# Mutating a minibinder against an archaeal acetyltransferase

How can a small protein cover greasy surface without leaving nearby charges short of partners? This site on an archaeal ribosomal-protein-alanine N-acetyltransferase mixes hydrophobic and charged side chains on its strands, with aromatic loops and acidic helix residues alongside. All structures and outcomes here come from computational predictions, not from measurements of binding.

Target sequence: MNESMKAMMVSTSKGIVIKIRNFEMPDIRRVMEIEEESFLDGDAGLYLELYEEWPEGFLVAEKDNEILGFIVLVLTPEGEGRVFALAVDSGYRGRGIGRALLKTAFNVLRKRKIGYVHLEVRVSNQIARRLYRSVGFMETGFIPFYYKNGEGAIVMRKVL

Starting binder sequence: MEFDEEILSHYSYAYLNILEHGDENNPAVRDALAFLRAIMRFEGLSDEEVRELAAYYERYPPRL

The 64-residue binder meets the target through three helices and a C-terminal tail. Each mutant is made from, and compared with, the current lead, initially this starting design.

## Y57L

How would Y57L change the interaction with the target? It is predicted to weaken it. In binder helix 3, Y57 rests against target R82 and hydrogen-bonds to H118. Leucine cannot make that bond and only grazes target R82, E120 and Y146, suggesting that tyrosine's reach and hydroxyl both matter. Y57 stays.

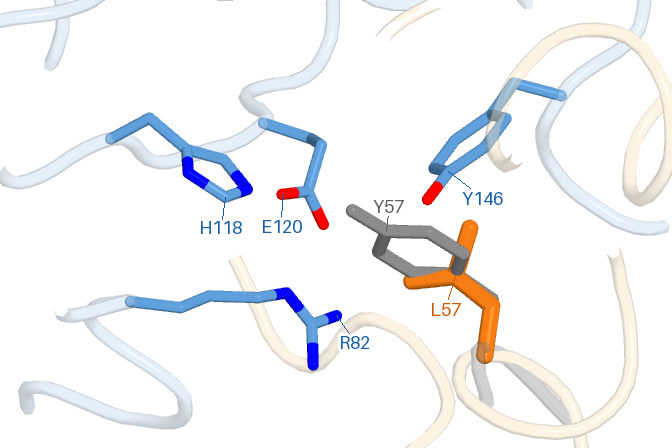
Y57L beside target R82, H118, E120 and Y146, with the old side chain gray, the new one orange and target residues blue. The close-ups each come from a single predicted structure, whose polar contacts are dashed; the discussion ignores those that don't recur across predictions.

## Y13M and Y56W

Does pairing Y13M with Y56W improve or worsen binding? It worsens predicted binding greatly. Y13 in binder helix 1 normally meets target Y146, while Y56 in helix 3 lies against target L75, T76, P77 and R82. The mutant cannot be placed reliably on the target, so neither mutation can be singled out. Both are dropped.

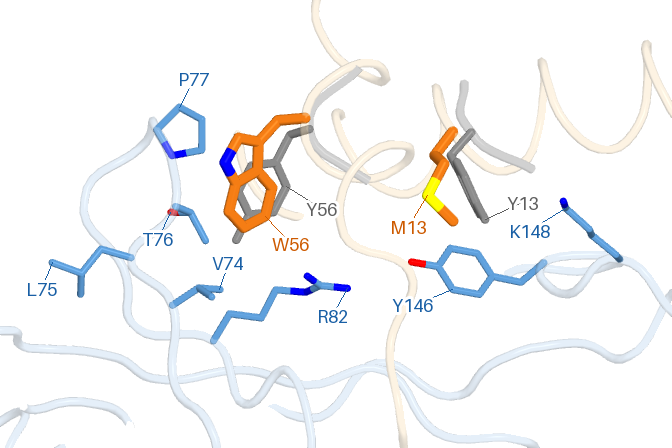
Y13M and Y56W with target V74 to P77, R82, Y146 and K148.

## L64Y

Does binding drop with L64Y? Yes, predicted binding drops sharply. The binder's last residue, L64, nestles among hydrophobic target residues V83, A85, L86 and L119. Tyrosine lies against target S38, F39 and N125 instead, probably because it is too bulky or polar for that pocket. The current lead keeps leucine.

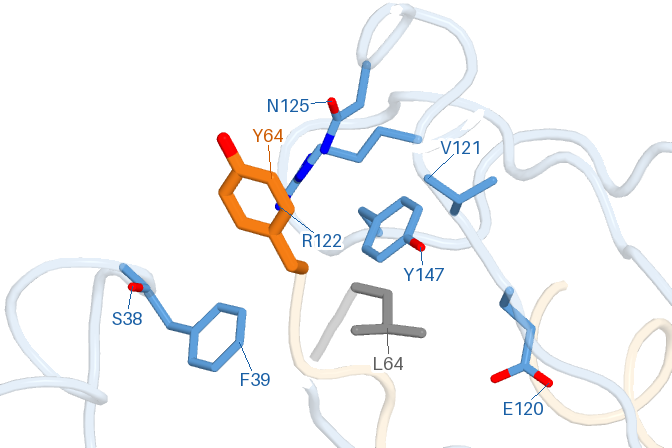
L64Y with target S38, F39, E120 to R122, N125 and Y147.

## L64F

Is L64F expected to strengthen, weaken or preserve binding? It weakens it greatly, by this estimate, and is discarded. Phenylalanine retains target V83, A85 and L86 but trades L119 for V121 and Y132, while its backbone hydrogen-bonds to target R122 and Y147. These contacts do not explain the loss, though a rigid ring may fit the pocket poorly.

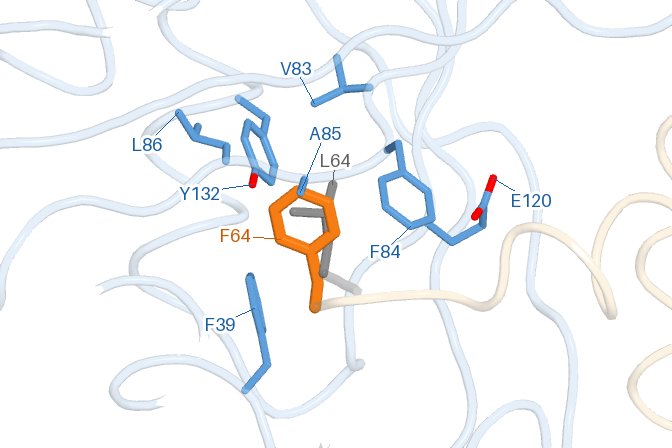
L64F with target F39, V83 to L86, E120 and Y132.

## N17L

What would N17L do to the interaction? It would strengthen it, according to the prediction. N17 in binder helix 1 touches target F145 and hydrogen-bonds to the backbone of Y146. Leucine gives up the bond but spreads along target F145, Y146, Y147 and K148. Broader nonpolar contact with this aromatic loop seems worth the trade, and N17L joins the current lead.

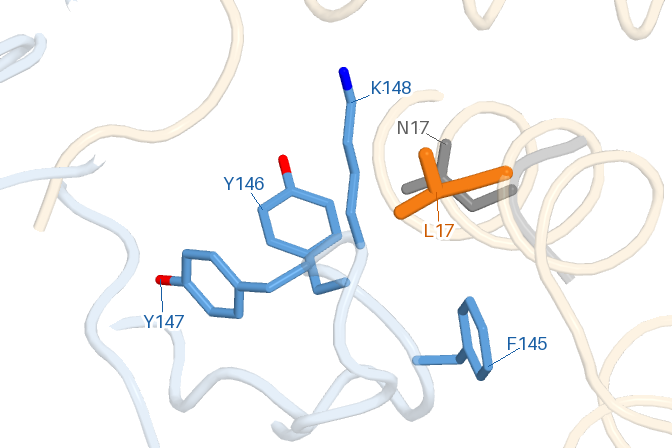
N17L with target F145, Y146, Y147 and K148.

## Y56F

Is binding better or worse with Y56F? It is computed to be better. Removing the hydroxyl from this helix 3 residue costs a hydrogen bond to the backbone of target L75. The ring still meets target L75, T76, P77 and R82 and now reaches V74, so it may settle more comfortably against the strand. Y56F is carried forward with N17L.

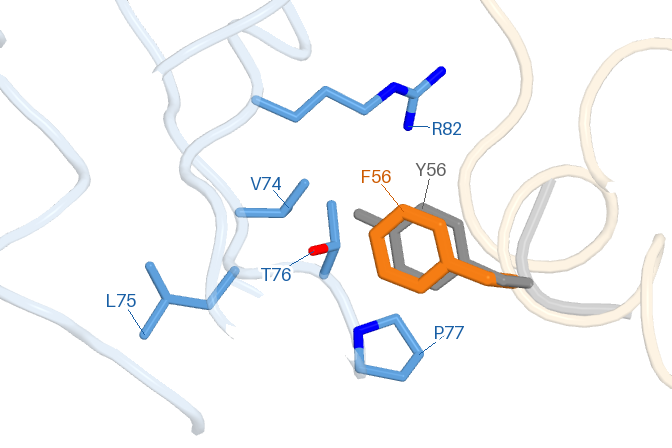
Y56F with target V74, L75, T76, P77 and R82.

## Y57W

Does Y57W lower binding? Yes, modelled binding falls steeply. Tryptophan hydrogen-bonds to target Y146 but gives up tyrosine's bond to H118 and its packing against R82 and E120. Binder H10 also loses its bond to target E120. Since leucine fares poorly too, this polar patch appears to suit tyrosine's particular geometry, and Y57 remains.

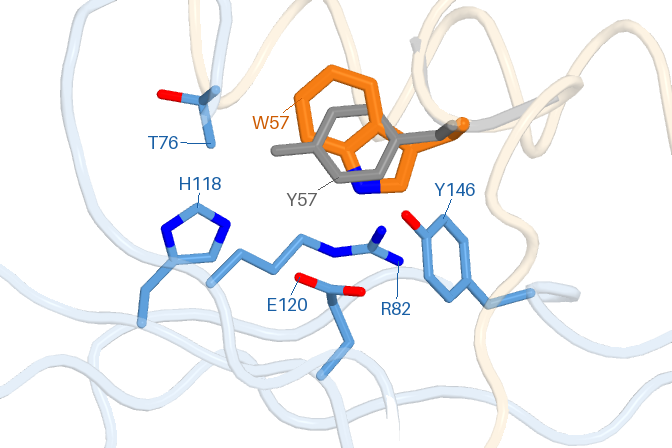
Y57W with target T76, R82, H118, E120 and Y146.

## L36Y

What is the best estimate for L36Y: stronger, weaker or unchanged binding? Much weaker, by this estimate. L36 in binder helix 2 leans on target P144. Tyrosine keeps that contact and bonds to the proline's backbone, but binder A32 loses target P144 and binder H21 loses target F145. The larger ring may push its neighbors off the loop, and it is not kept.

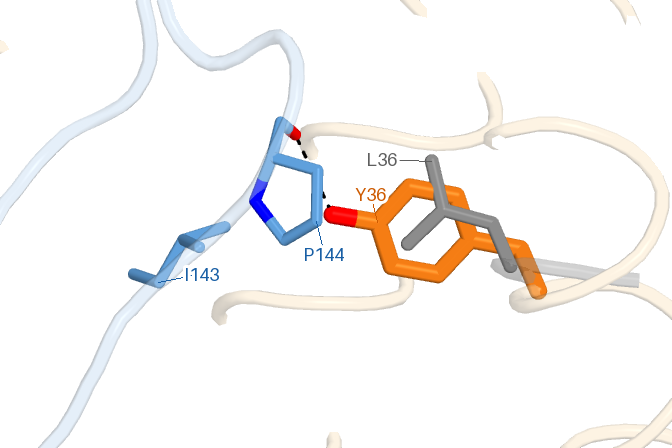
L36Y with target I143 and P144.

## Y13K

How would the interaction respond to Y13K? It is expected to weaken. Like tyrosine, lysine lies against target Y146, and it adds a hydrogen bond to that residue's backbone. Elsewhere, bonds from binder E6 to target H118 and from binder Y60 to target E53 disappear. A flexible chain may be a poor substitute for ring-to-ring packing, so Y13 stays.

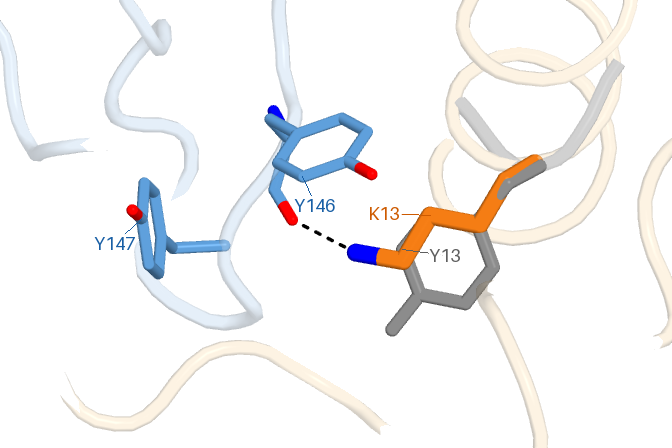
Y13K with target Y146 and Y147.

## P61F

Does P61F help or harm binding? It harms it badly in the prediction. P61 in the binder's tail only brushes target L46, R82 and F84, yet the phenylalanine mutant has no dependable bound arrangement. Contacts cannot explain this, but proline's restricted backbone may shape the tail for its neighbors. The proline is retained.

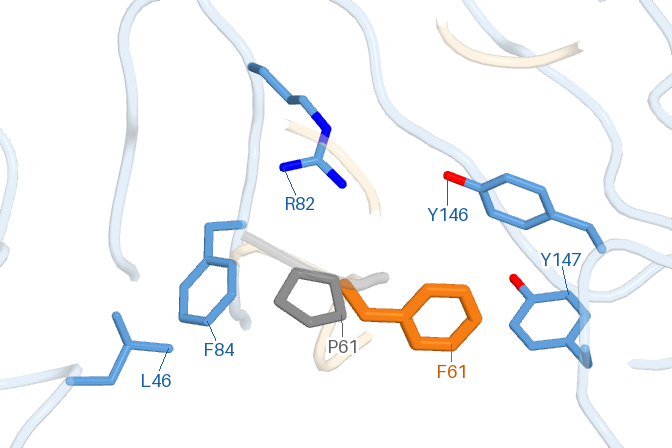
P61F with target L46, R82, F84, Y146 and Y147.

## A14V

Does binding fall with A14V? Yes, it is predicted to fall a long way. A14 in binder helix 1 sits just at the surface of target residues I143 to Y146. Valine presses against I143, F145 and Y146, but binder L17 loses its hold on target F145, Y146 and Y147. The branched side chain seems to act as a wedge, and alanine stays.

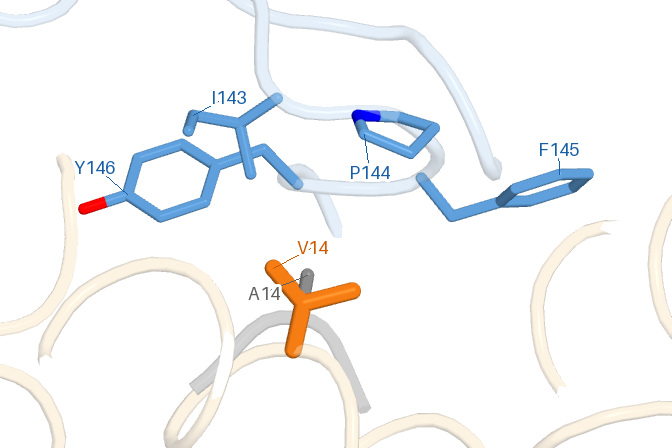
A14V with target I143, P144, F145 and Y146.

## L17Y

Would L17Y strengthen, weaken or preserve binding? By this estimate, it weakens it severely. Tyrosine keeps target F145, Y147 and K148 and bonds to the K148 backbone, but loses Y146. Binder H21 also parts from target F145 and K148. Leucine, which is retained, apparently covers more of the loop than asparagine without tyrosine's crowding.

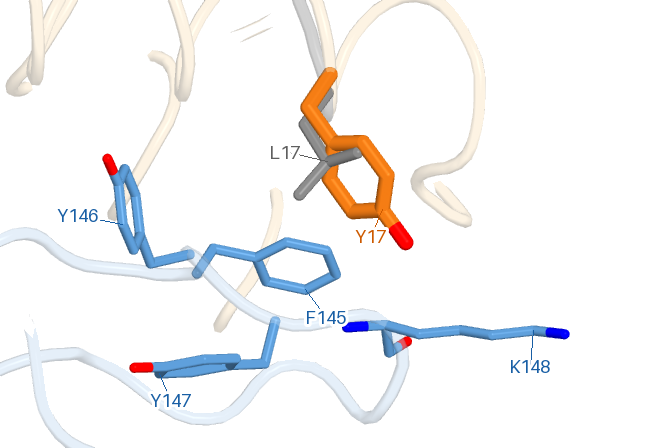
L17Y with target F145, Y146, Y147 and K148.

## R63Y

How would R63Y alter the interaction? It would weaken it, as modelled. R63 in the binder's tail forms a salt bridge with target E35 and lies along F39, F84 and A85. Tyrosine keeps F84 but shifts to target D41, G42 and L46, bonding to the D41 and G42 backbones. These contacts probably cannot repay the lost charge pairing, and arginine remains.

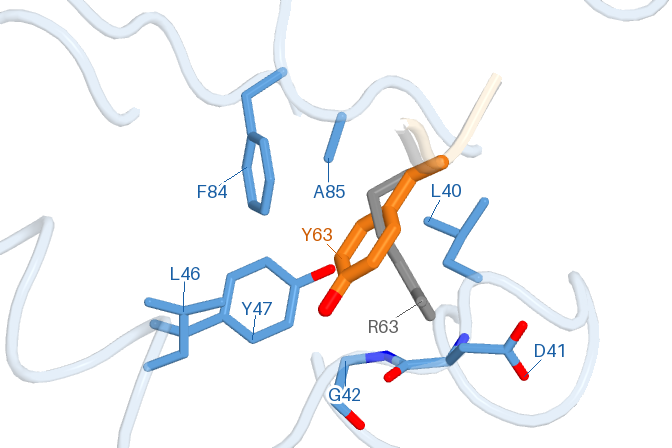
R63Y with target L40 to G42, L46, Y47, F84 and A85.

## Y13N

Does Y13N improve or worsen binding? It worsens computed binding markedly and is dropped. The short asparagine hardly reaches target Y146, the tyrosine's packing partner. Binder L17 also loses target Y147 and K148, and binder H10 loses its bond to target E120. Together with Y13K, this suggests that position 13 needs enough length to meet Y146, preferably with a ring.

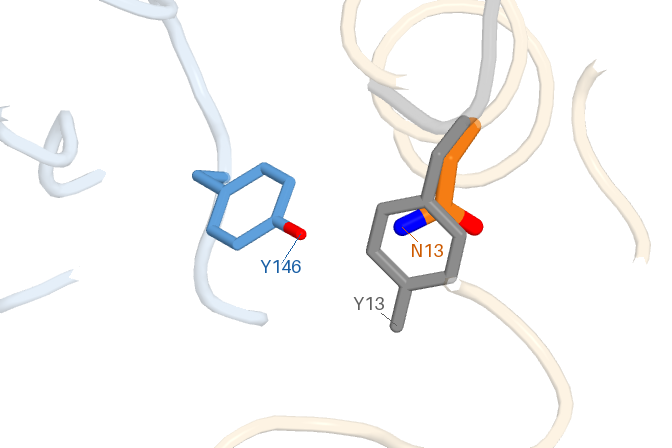
Y13N with target Y146.

## E5Q

Does binding drop with E5Q? No, predicted binding holds steady. E5 in binder helix 1 sits near target E78, another negative charge. Glutamine removes that pairing but makes only glancing contact. The repulsion may be mild, perhaps because water screens it, and the current lead keeps E5.

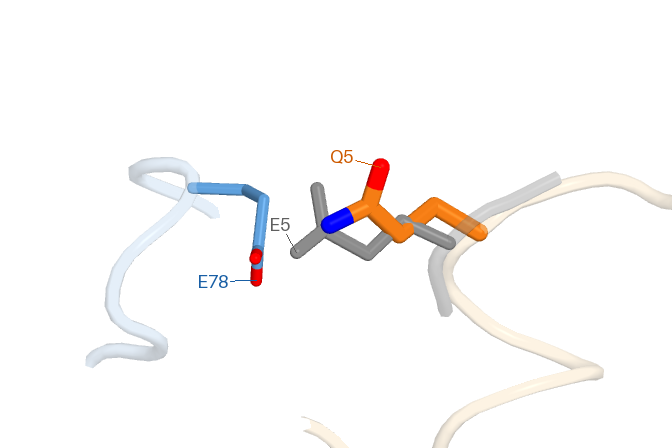
E5Q with target E78.

## I18A and L64M

Do I18A and L64M together strengthen, weaken or preserve binding? They strengthen it, by this estimate, and both enter the current lead. In binder helix 1, alanine maintains isoleucine's contact with target F145. In the tail, methionine holds target V83, A85, L86 and L119 and exchanges V121 for F39. It also keeps the backbone bonds to target R122 and Y147 that leucine makes at this stage. A flexible chain may suit the pocket, but neither mutation is tested alone.

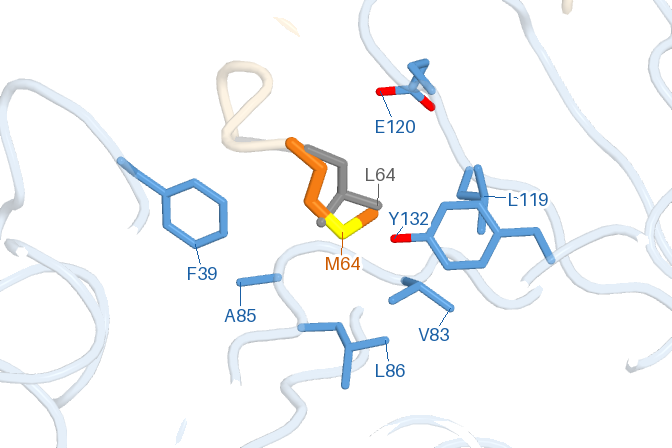
L64M with target F39, V83, A85, L86, L119, E120 and Y132.

## I7T and M64L

How would I7T with M64L change the interaction? It likely would not change it, the prediction says. In binder helix 1, I7 touches target I143, whereas threonine finds no lasting partner. Restoring leucine at binder position 64 swaps target F39 back for V121. Both mutations may be mild, or their effects may cancel. Neither is adopted.

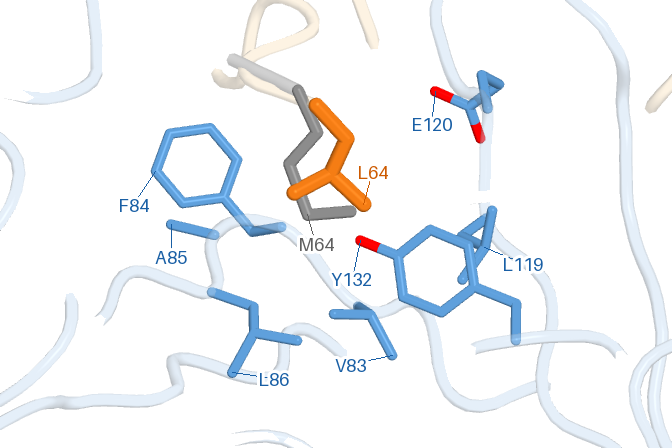
M64L with target V83 to L86, L119, E120 and Y132.

## The resulting design

The best design carries N17L, I18A, Y56F and L64M. It is predicted to bind far better than the start, and its interface is modelled with confidence.

Final binder sequence: MEFDEEILSHYSYAYLLALEHGDENNPAVRDALAFLRAIMRFEGLSDEEVRELAAFYERYPPRM

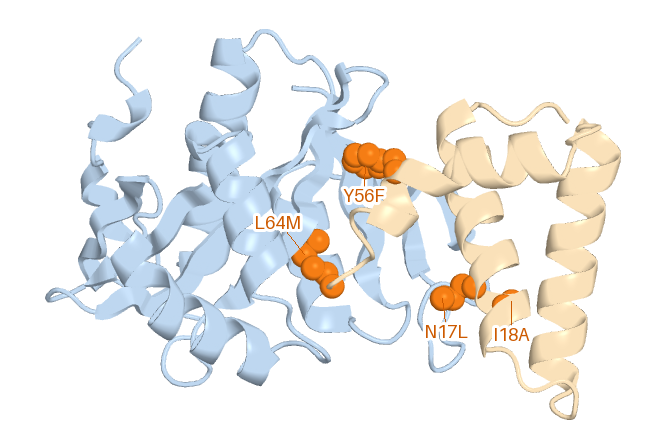
The final complex, with the target pale blue, the binder pale orange and the side chains changed by N17L, I18A, Y56F and L64M as orange spheres.

## What this target wants from a binder

Along the target's P144 to K148 loop, the predictions favor closely fitted, largely nonpolar cover: leucine at binder positions 17 and 36, tyrosine at 13 and a small alanine at 14. Extra bulk at 14, 17 or 36 appears to cost neighboring residues their contacts.

Against the target's strands, they favor matching each ring to its surroundings. Binder F56 needs no hydroxyl beside target V74 and L75, whereas binder Y57 hydrogen-bonds to target H118, and neither leucine nor tryptophan replaces it well.

In the binder's tail, they favor proline at 61, arginine at 63 to pair with target E35, and methionine or leucine at 64 for the hydrophobic pocket. Aromatic replacements are best avoided at all three positions. Throughout, a new hydrogen bond is a poor guide to predicted binding when it comes at the expense of existing packing or a salt bridge.